The target is a SnoaL-like domain-containing protein from Nocardia.

Target sequence: MGTTPIEPRALTEREIGVVTRLLSAGAAGSADYLAQIPSARIIATWGAGSPSVDVVVSAASATASGVTDGIFASGGVTDRAGAPIGEVMLWVEHGRLSAIEYAWYTDARPTSLPDPAQIEV

Starting minibinder: MTPAEELREAAREYLETRDSDAFKPFRSYVDDKELRRMVESLYFILQRGKGGSDTDRPRALAAVRRLLDELDQ

The predicted pose of the binder on its target:
């Protein structure tokens, strides 16, 4: 069961792009989660070298109201030929971003999140 | 049996029956946060493929096989 703590860091450009893509569907609460991105920090990976990560958001940031914990938004990931290669999921807890998960269907675990353009929302 | 062992048996049942209902009992498993996340994301993936084309079945099988690999660690 493998989360690996890391020194807290801001989201990368790729991570921001993926989260923004997932939130573009406009479900209720999305604007609040978008506003959390600047203060969000990655604090662990789901195994060494995994693109799946745990997220914390500052207690000072506004929370999204009226939403339940769990998977808030998701998108299927396809390769250039249109074949399904995985699923990305955005987790929330207590109205705050809590994880970005990339589940892969390929033989090897990917080392980075997909290009946002590969995500169908 | 431990919850992880029960989940492993459910994964094997899914591989034989191809029915995601094998995982349904574990969706309310709140006391182990990491195990709960594994089950919820797996169930979510399996439901997206339910009733889909033949290409959706290989995705589901890969996800379940990956779960078994994680549990064996």
């Amino acid at each position: 069961m493998g989360t690996t703590p890391i020194e807290p860091r801001a989201l990368t450009e790729r991570e921001i792009g993926v989260v923004t893509r997932l939130l573009s569907a406009g479900a209720a609460g999305s604007a609040d989660y978008l506003a959390q991105i600047p203060s969000a920090r990655i604090i662990a990976t789901w195994g060494a070298g995994s693109p799946s990560v745990d997220v914390v958001v500052s207690a000072a940031s506004a929370t999204a109201s009226g939403v339940t914990d769990g998977i808030f938004a998701s998108g299927g990931v396809t390769d250039r030929a249109g074949a399904p290669i995985g699923e990305v999921m955005l987790w929330v807890e207590h109205g705050r971003l809590s994880a970005i998960e990339y589940a892969w269907y390929t033989d090897a675990r990917p080392t980075s999140l997909p290009d946002p353009a590969q995500i169908e929302v | 049996m431990t919850p992880a062992e029960e989940l492993r048996e459910a994964a094997r049942e899914y591989l034989e029956t191809r029915d995601s209902d094998a995982f349904k009992p574990f969706r309310s498993y709140v006391d182990d946060k990491e195990l709960r996340r594994m089950v919820e994301s797996l169930y979510f993936i399996l439901q997206r493929g339910k009733g889909g084309s033949d290409t959706d079945r290989p995705r589901a099988l890969a996800a379940v096989r990956r779960l078994l690999d994680e549990l064996d660690q």

All structures and binding effects described here are computational predictions, and none has been measured in a lab.

Step 1 changes S to M at position 41 of the starting binder, our first template, and predicted affinity decreases. S41 sits in helix 3, where it rests against target M89 and hydrogen bonds to target E101. With methionine, the binder can no longer be placed reliably on the target. A plausible reason is that methionine needs more room and has no hydroxyl to offer the glutamate. The template keeps its serine.

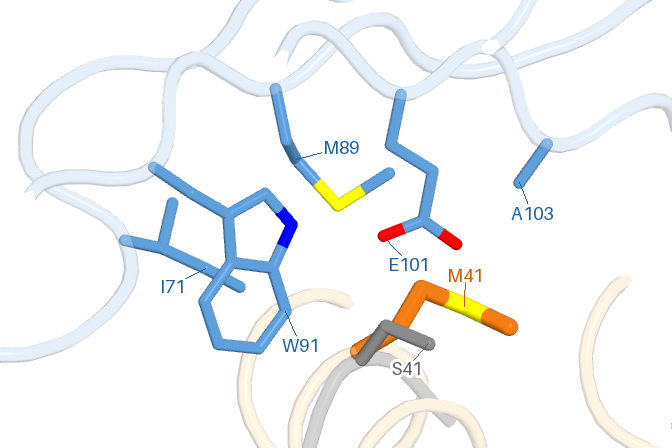
S to M at binder position 41, with the old side chain in gray, the new one in orange, and target residues including M89, W91 and E101 in blue. Throughout, dashed lines are the polar contacts of just the one model drawn; the text follows the consensus of the predictions, so the two can differ.

Step 2 combines E to I at position 34, I to V at position 45 and R to H at position 66. Predicted affinity is about the same, so the template stays. In helix 3, binder E34 lies against target M1, whereas I34 only grazes M1 and G2. The shorter V45 keeps target Y105 but loses E87 and M89.

In helix 4, H66 gives up the arginine's contact with target A103, keeps the hydrogen bond to the W104 backbone, and adds bonds to the W104 side chain and T106 backbone. Binder F44 also picks up target E87. Gains and losses may be cancelling, so the individual replacements need not be neutral.

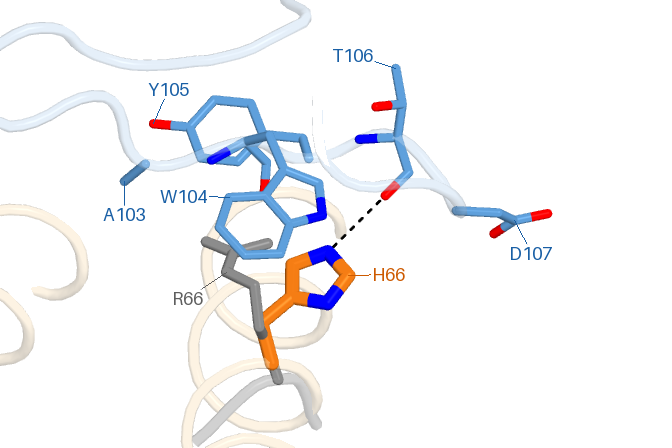
R to H at binder position 66, beside the target stretch from A103 to D107.

Step 3 tries E to R at position 34, which leaves predicted affinity essentially unchanged. The arginine extends along target M1, G2 and T3, where the glutamate meets only M1. Elsewhere, binder R66 trades its hydrogen bond to the target W104 backbone for a salt bridge with E101. Since reversing the charge does so little, the sign of the charge at position 34 probably matters little. The replacement is not kept.

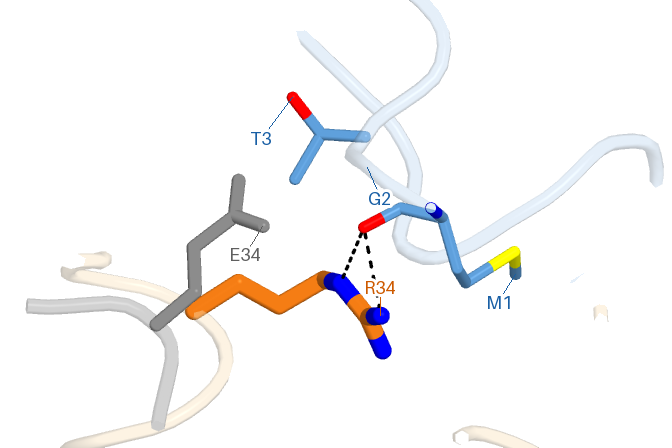
E to R at binder position 34, with target M1, G2 and T3.

Step 4 makes R to V at position 37, S to K at position 41 and R to I at position 66, for a predicted loss. In the template, binder R37 lies against target W46 and W91 and forms a salt bridge with D54, while binder S41 and R66 hydrogen bond to target E101 and the W104 backbone, respectively.

The new complex is too uncertain to read contacts from. Valine and isoleucine side chains cannot make those polar interactions, and lysine may be too long for the serine's site, but the blame cannot be divided among them. The template is unchanged.

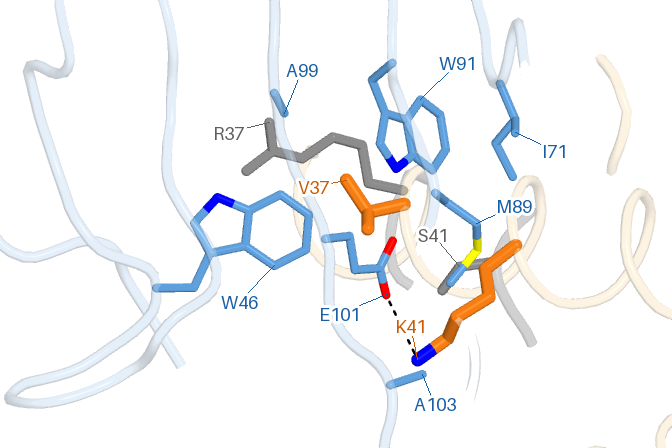
S to K at binder position 41 and R to V at position 37, with target residues including W46, M89, W91 and E101.

Step 5 brings R to K at position 57, A to F at position 63 and R to N at position 66, and predicted affinity increases. Position 57 is in a loop and makes no lasting target contact with either side chain. A63, in helix 4, makes none either, but F63 reaches target A103 and Y105. N66 stays against target W104 and hydrogen bonds to the backbone of both W104 and T106, where arginine bonds only to W104. Binder F44 also gains contact with target E87, and binder E70 with target W104.

The new ring may cover exposed nonpolar surface, and a short amide is well suited to pairing with backbone, though neither effect is isolated. All three replacements enter the template.

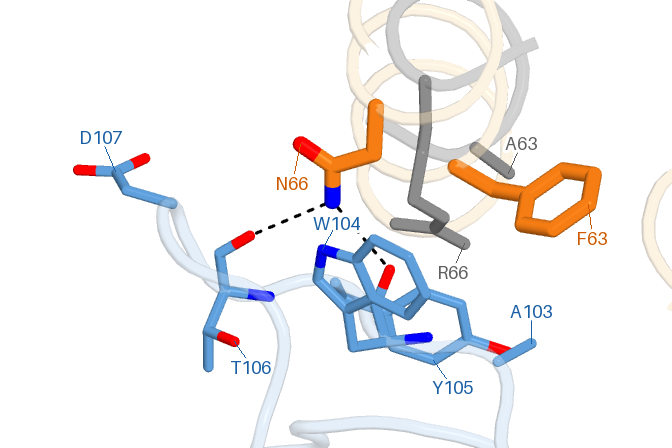
R to N at binder position 66 and A to F at position 63, with target A103, W104, Y105 and T106.

Step 6 changes F to M at position 44, E to K at position 70 and L to A at position 71. Predicted affinity is far lower, and the variant is dropped. In the template, F44 in helix 3 contacts target I71, S74, E87 and M89. In helix 4, binder E70 touches target M1 and W104, and binder L71 also touches M1. No dependable binding arrangement emerges for the variant. Losing the ring, reversing a charge and trimming the leucine could each contribute.

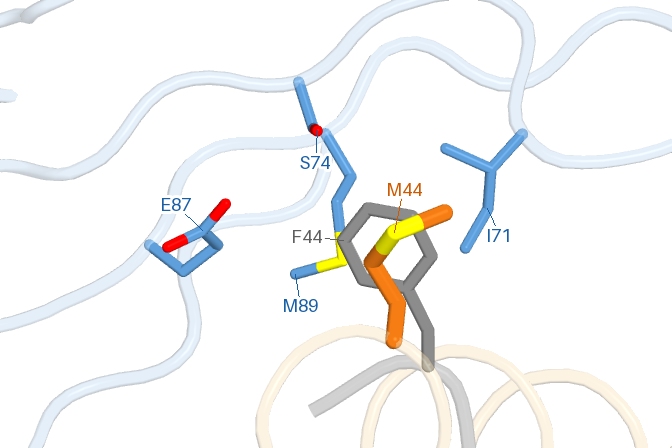
F to M at binder position 44, among target I71, S74, E87 and M89.

With S to H at position 41, R to I at position 59 and F to L at position 63, step 7 gives a large predicted loss. These replacements alter the serine that bonds to target E101, the helix 4 arginine lying along target P84 and Y105, and the ring over target A103 and Y105. The binder's placement again becomes uncertain. That is common to methionine, lysine and histidine at position 41, which suggests a cramped site, although only methionine is tested alone. None of these replacements is carried forward.

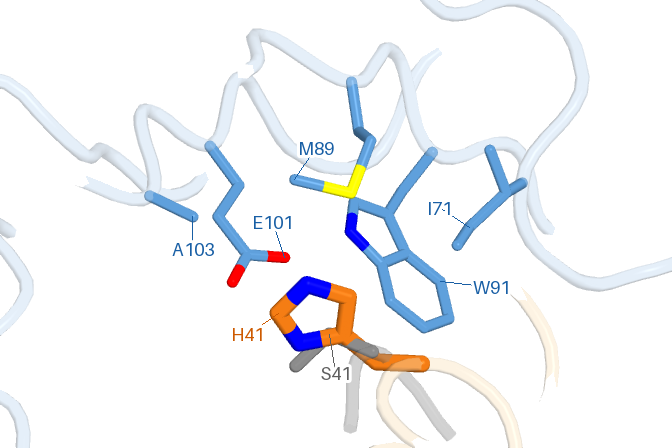
S to H at binder position 41, with target residues including M89, W91 and E101.

Step 8 is R to K at position 48, in helix 3, and predicted affinity holds roughly steady. Both side chains lie against target E87 and form a salt bridge with it, so either long, positive residue seems to serve. The template retains arginine.

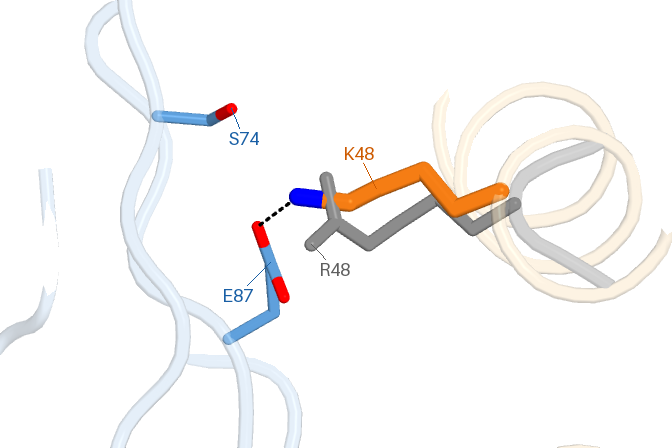
R to K at binder position 48, with target S74 and E87.

Step 9 changes F to H at position 44, and predicted affinity is higher. Phenylalanine sits on a mixed patch of the target, with nonpolar I71 and M89 alongside polar S74 and E87. Histidine keeps the contacts with I71 and M89 and adds hydrogen bonds to S74 and E87. The likely advantage is a ring that is still flat but has nitrogens to satisfy the polar side of the patch. H44 joins the template.

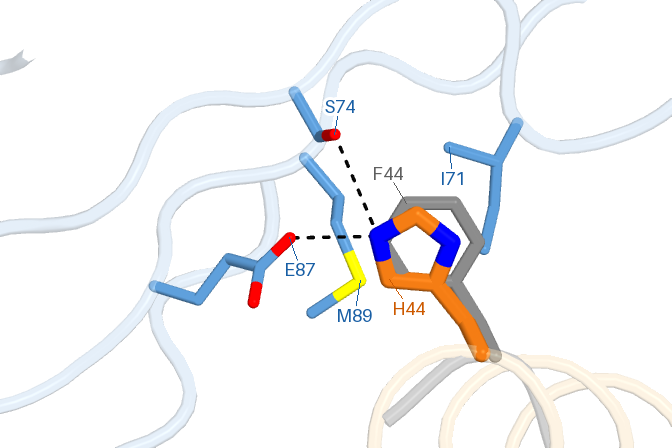
F to H at binder position 44, surrounded by target I71, S74, E87 and M89.

Step 10, E to L at position 34, yields a predicted gain. In the current template, E34 touches target G2 and hydrogen bonds to the side chain and backbone of T3. Leucine gives up those bonds and settles against target M1, G2 and W46. Binder M38 now reaches target W46 too, binder L67 meets target M1, and binder R37 hydrogen bonds to target S98, while binder F63 loses target Y105.

A hydrophobic cluster around target M1 and W46 appears to be worth more than the lost hydrogen bonds. Neither isoleucine nor arginine reaches W46 in the earlier template, so shape may matter as well as hydrophobicity. L34 is kept.

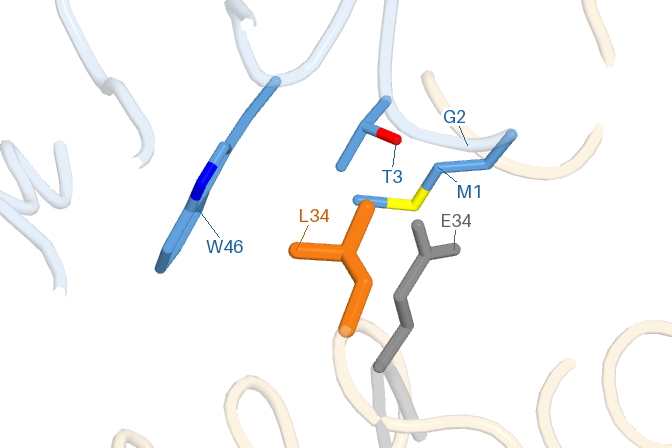
E to L at binder position 34, with target M1, G2, T3 and W46.

Step 11 combines R to M at position 37, R to K at position 59 and L to Y at position 67. Predicted affinity decreases sharply. M37 still contacts target W46 and W91, but the salt bridge to D54 and hydrogen bond to S98 are gone. K59 keeps the arginine's partners, target P84 and Y105. In helix 4, Y67 loses the leucine's contact with target M1 and only brushes W46 and E101.

Binder I45 gains target E87, but binder L34 and M38 both lose target W46, and M38 also loses M1. The missing polar bonds and the loosened cluster are both reasonable suspects. The template stays as it is.

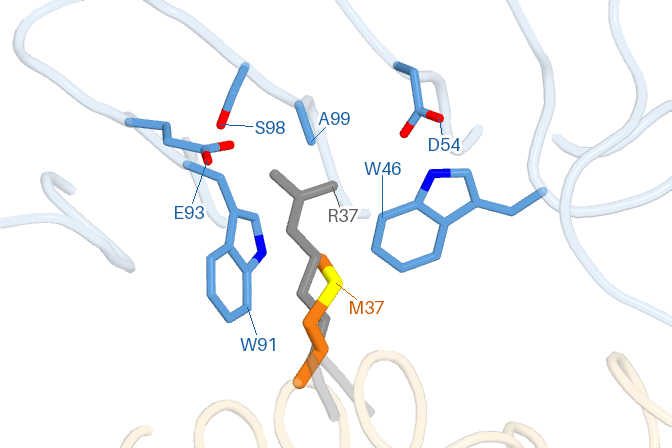
R to M at binder position 37, with target residues including W46, D54, W91 and S98.

Step 12 makes R to A at position 48, L to F at position 67 and E to I at position 70, and predicted affinity is much lower. A48 has no lasting target contact, so the salt bridge to target E87 disappears. F67 loses target M1, as does binder M38. I70 stays on target W104 but lacks the glutamate's contact with M1 and its salt bridge to R109. A new salt bridge between binder R37 and target E93 apparently cannot make up for these combined losses, and the replacements are discarded.

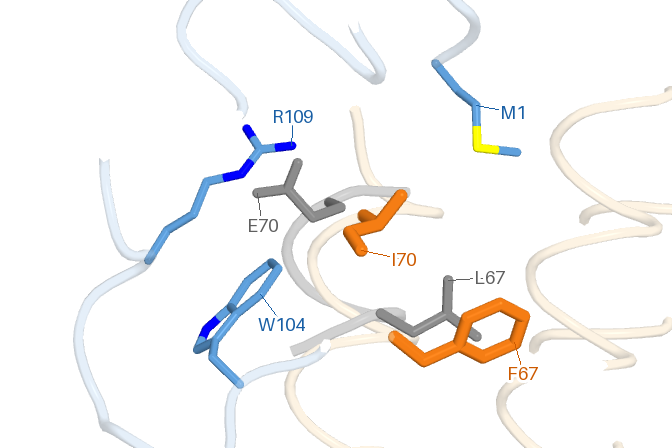
E to I at binder position 70 and L to F at position 67, with target M1, W104 and R109.

Step 13 introduces E to T at position 40, H to I at position 44 and R to Y at position 59. The result is a large predicted loss. T40, in helix 3, still touches target W91, and Y59 still touches target P84 and Y105. I44, however, keeps only target I71, losing M89 and the hydrogen bonds to S74 and E87. Binder R48 sits less closely against target E87 and binder L67 loses target M1, while binder F63 regains target Y105. Position 44 shows the clearest damage, but the other replacements may share the cost. The template is retained.

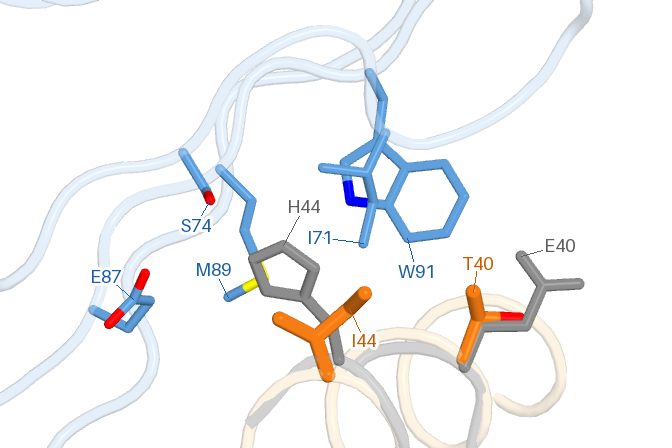
H to I at binder position 44 and E to T at position 40, with target I71, S74, E87, M89 and W91.

Step 14 changes R to G at position 59, and predicted affinity decreases greatly. Arginine lies along target P84 and Y105, whereas glycine makes no stable target contact. Binder R37 gains a hydrogen bond to the target S98 backbone and binder I45 gains target E87, without rescuing the design. The arginine's long chain probably supplies useful contact surface against those rings, and glycine may also weaken helix 4. R59 stays.

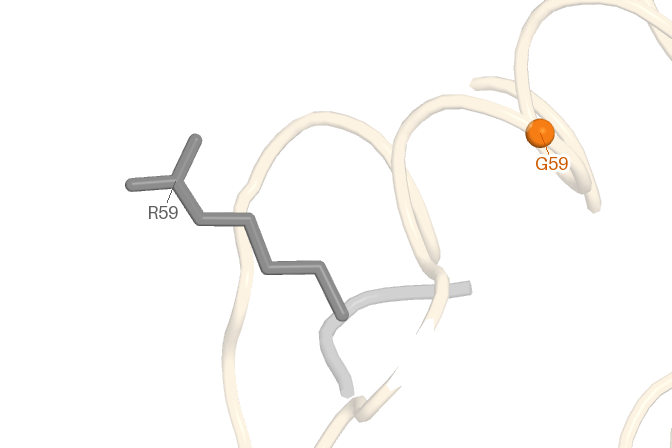
R to G at binder position 59, with the old binder overlaid on the new pose and no target residue near enough to draw.

Step 15 combines K to E at position 24, R to K at position 48 and T to A at position 55, and predicted affinity increases. Position 24 in helix 2 and position 55 in a loop have no persistent target contact before or after. K48 preserves the contact and salt bridge with target E87, and that replacement alone is neutral in step 8. The contacts do not explain this gain. All three replacements pass into the template.

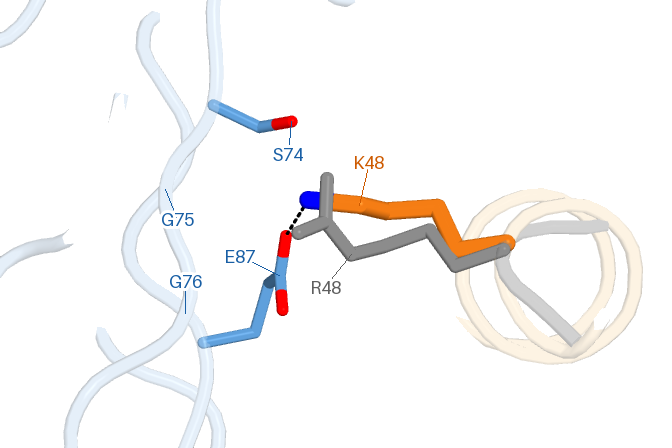
R to K at binder position 48, with target S74, G75, G76 and E87.

Step 16 tries I to V at position 45, and predicted affinity is far lower. In this template I45 only skims target A103 and Y105, while V45 rests against Y105. Binder F63 also gains target Y105, and binder L67 loses target M1. These modest shifts do not account for so large a loss. The same replacement is part of the neutral combination in step 2, so its cost may depend on the surrounding residues. Isoleucine is retained.

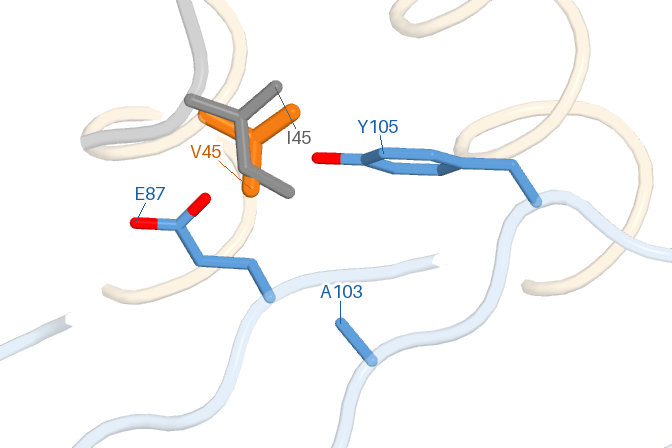
I to V at binder position 45, with target E87, A103 and Y105.

The best design is the template from step 15, with far higher predicted affinity than the start and a confidently modelled interface. It carries E24, L34, H44, K48, A55, K57, F63 and N66.

Final sequence: MTPAEELREAAREYLETRDSDAFEPFRSYVDDKLLRRMVESLYHILQKGKGGSDADKPRALAFVRNLLDELDQ

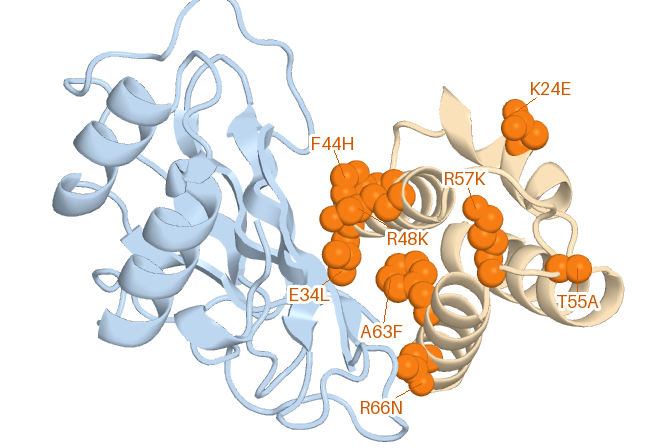
The whole final complex, with the target in pale blue, the binder in pale orange and side chains that differ from the start as orange spheres.

For this target, the predictions favor an interface carried by binder helices 3 and 4. On helix 3, single replacements support leucine at 34 against target M1 and W46, a small hydrogen-bonding serine at 41 facing target E101, histidine at 44 on the mixed patch around target I71, S74 and M89, and isoleucine over valine at 45. Either lysine or arginine at 48 pairs with target E87. Arginine at 37 appears to suit target W46, W91 and D54 by offering both contact surface and charge, though that evidence comes from combined replacements. Binder K33, paired with target E93, is never varied, and E40, against target W91, is never varied alone.

On helix 4, the predictions favor keeping arginine at 59 against target Y105. With less certainty about each residue's share, they also favor phenylalanine at 63 over target A103, asparagine at 66 bonding to the backbone of target W104 and T106, leucines at 67 and 71 against target M1, and glutamate at 70 beside target W104 and R109.

The predictions argue against bulk at 41, valine at 45 and glycine at 59. They also disfavor combinations that remove the ring at 44, put an aromatic residue at 67, or strip the salt bridges from 37, 48 or 70.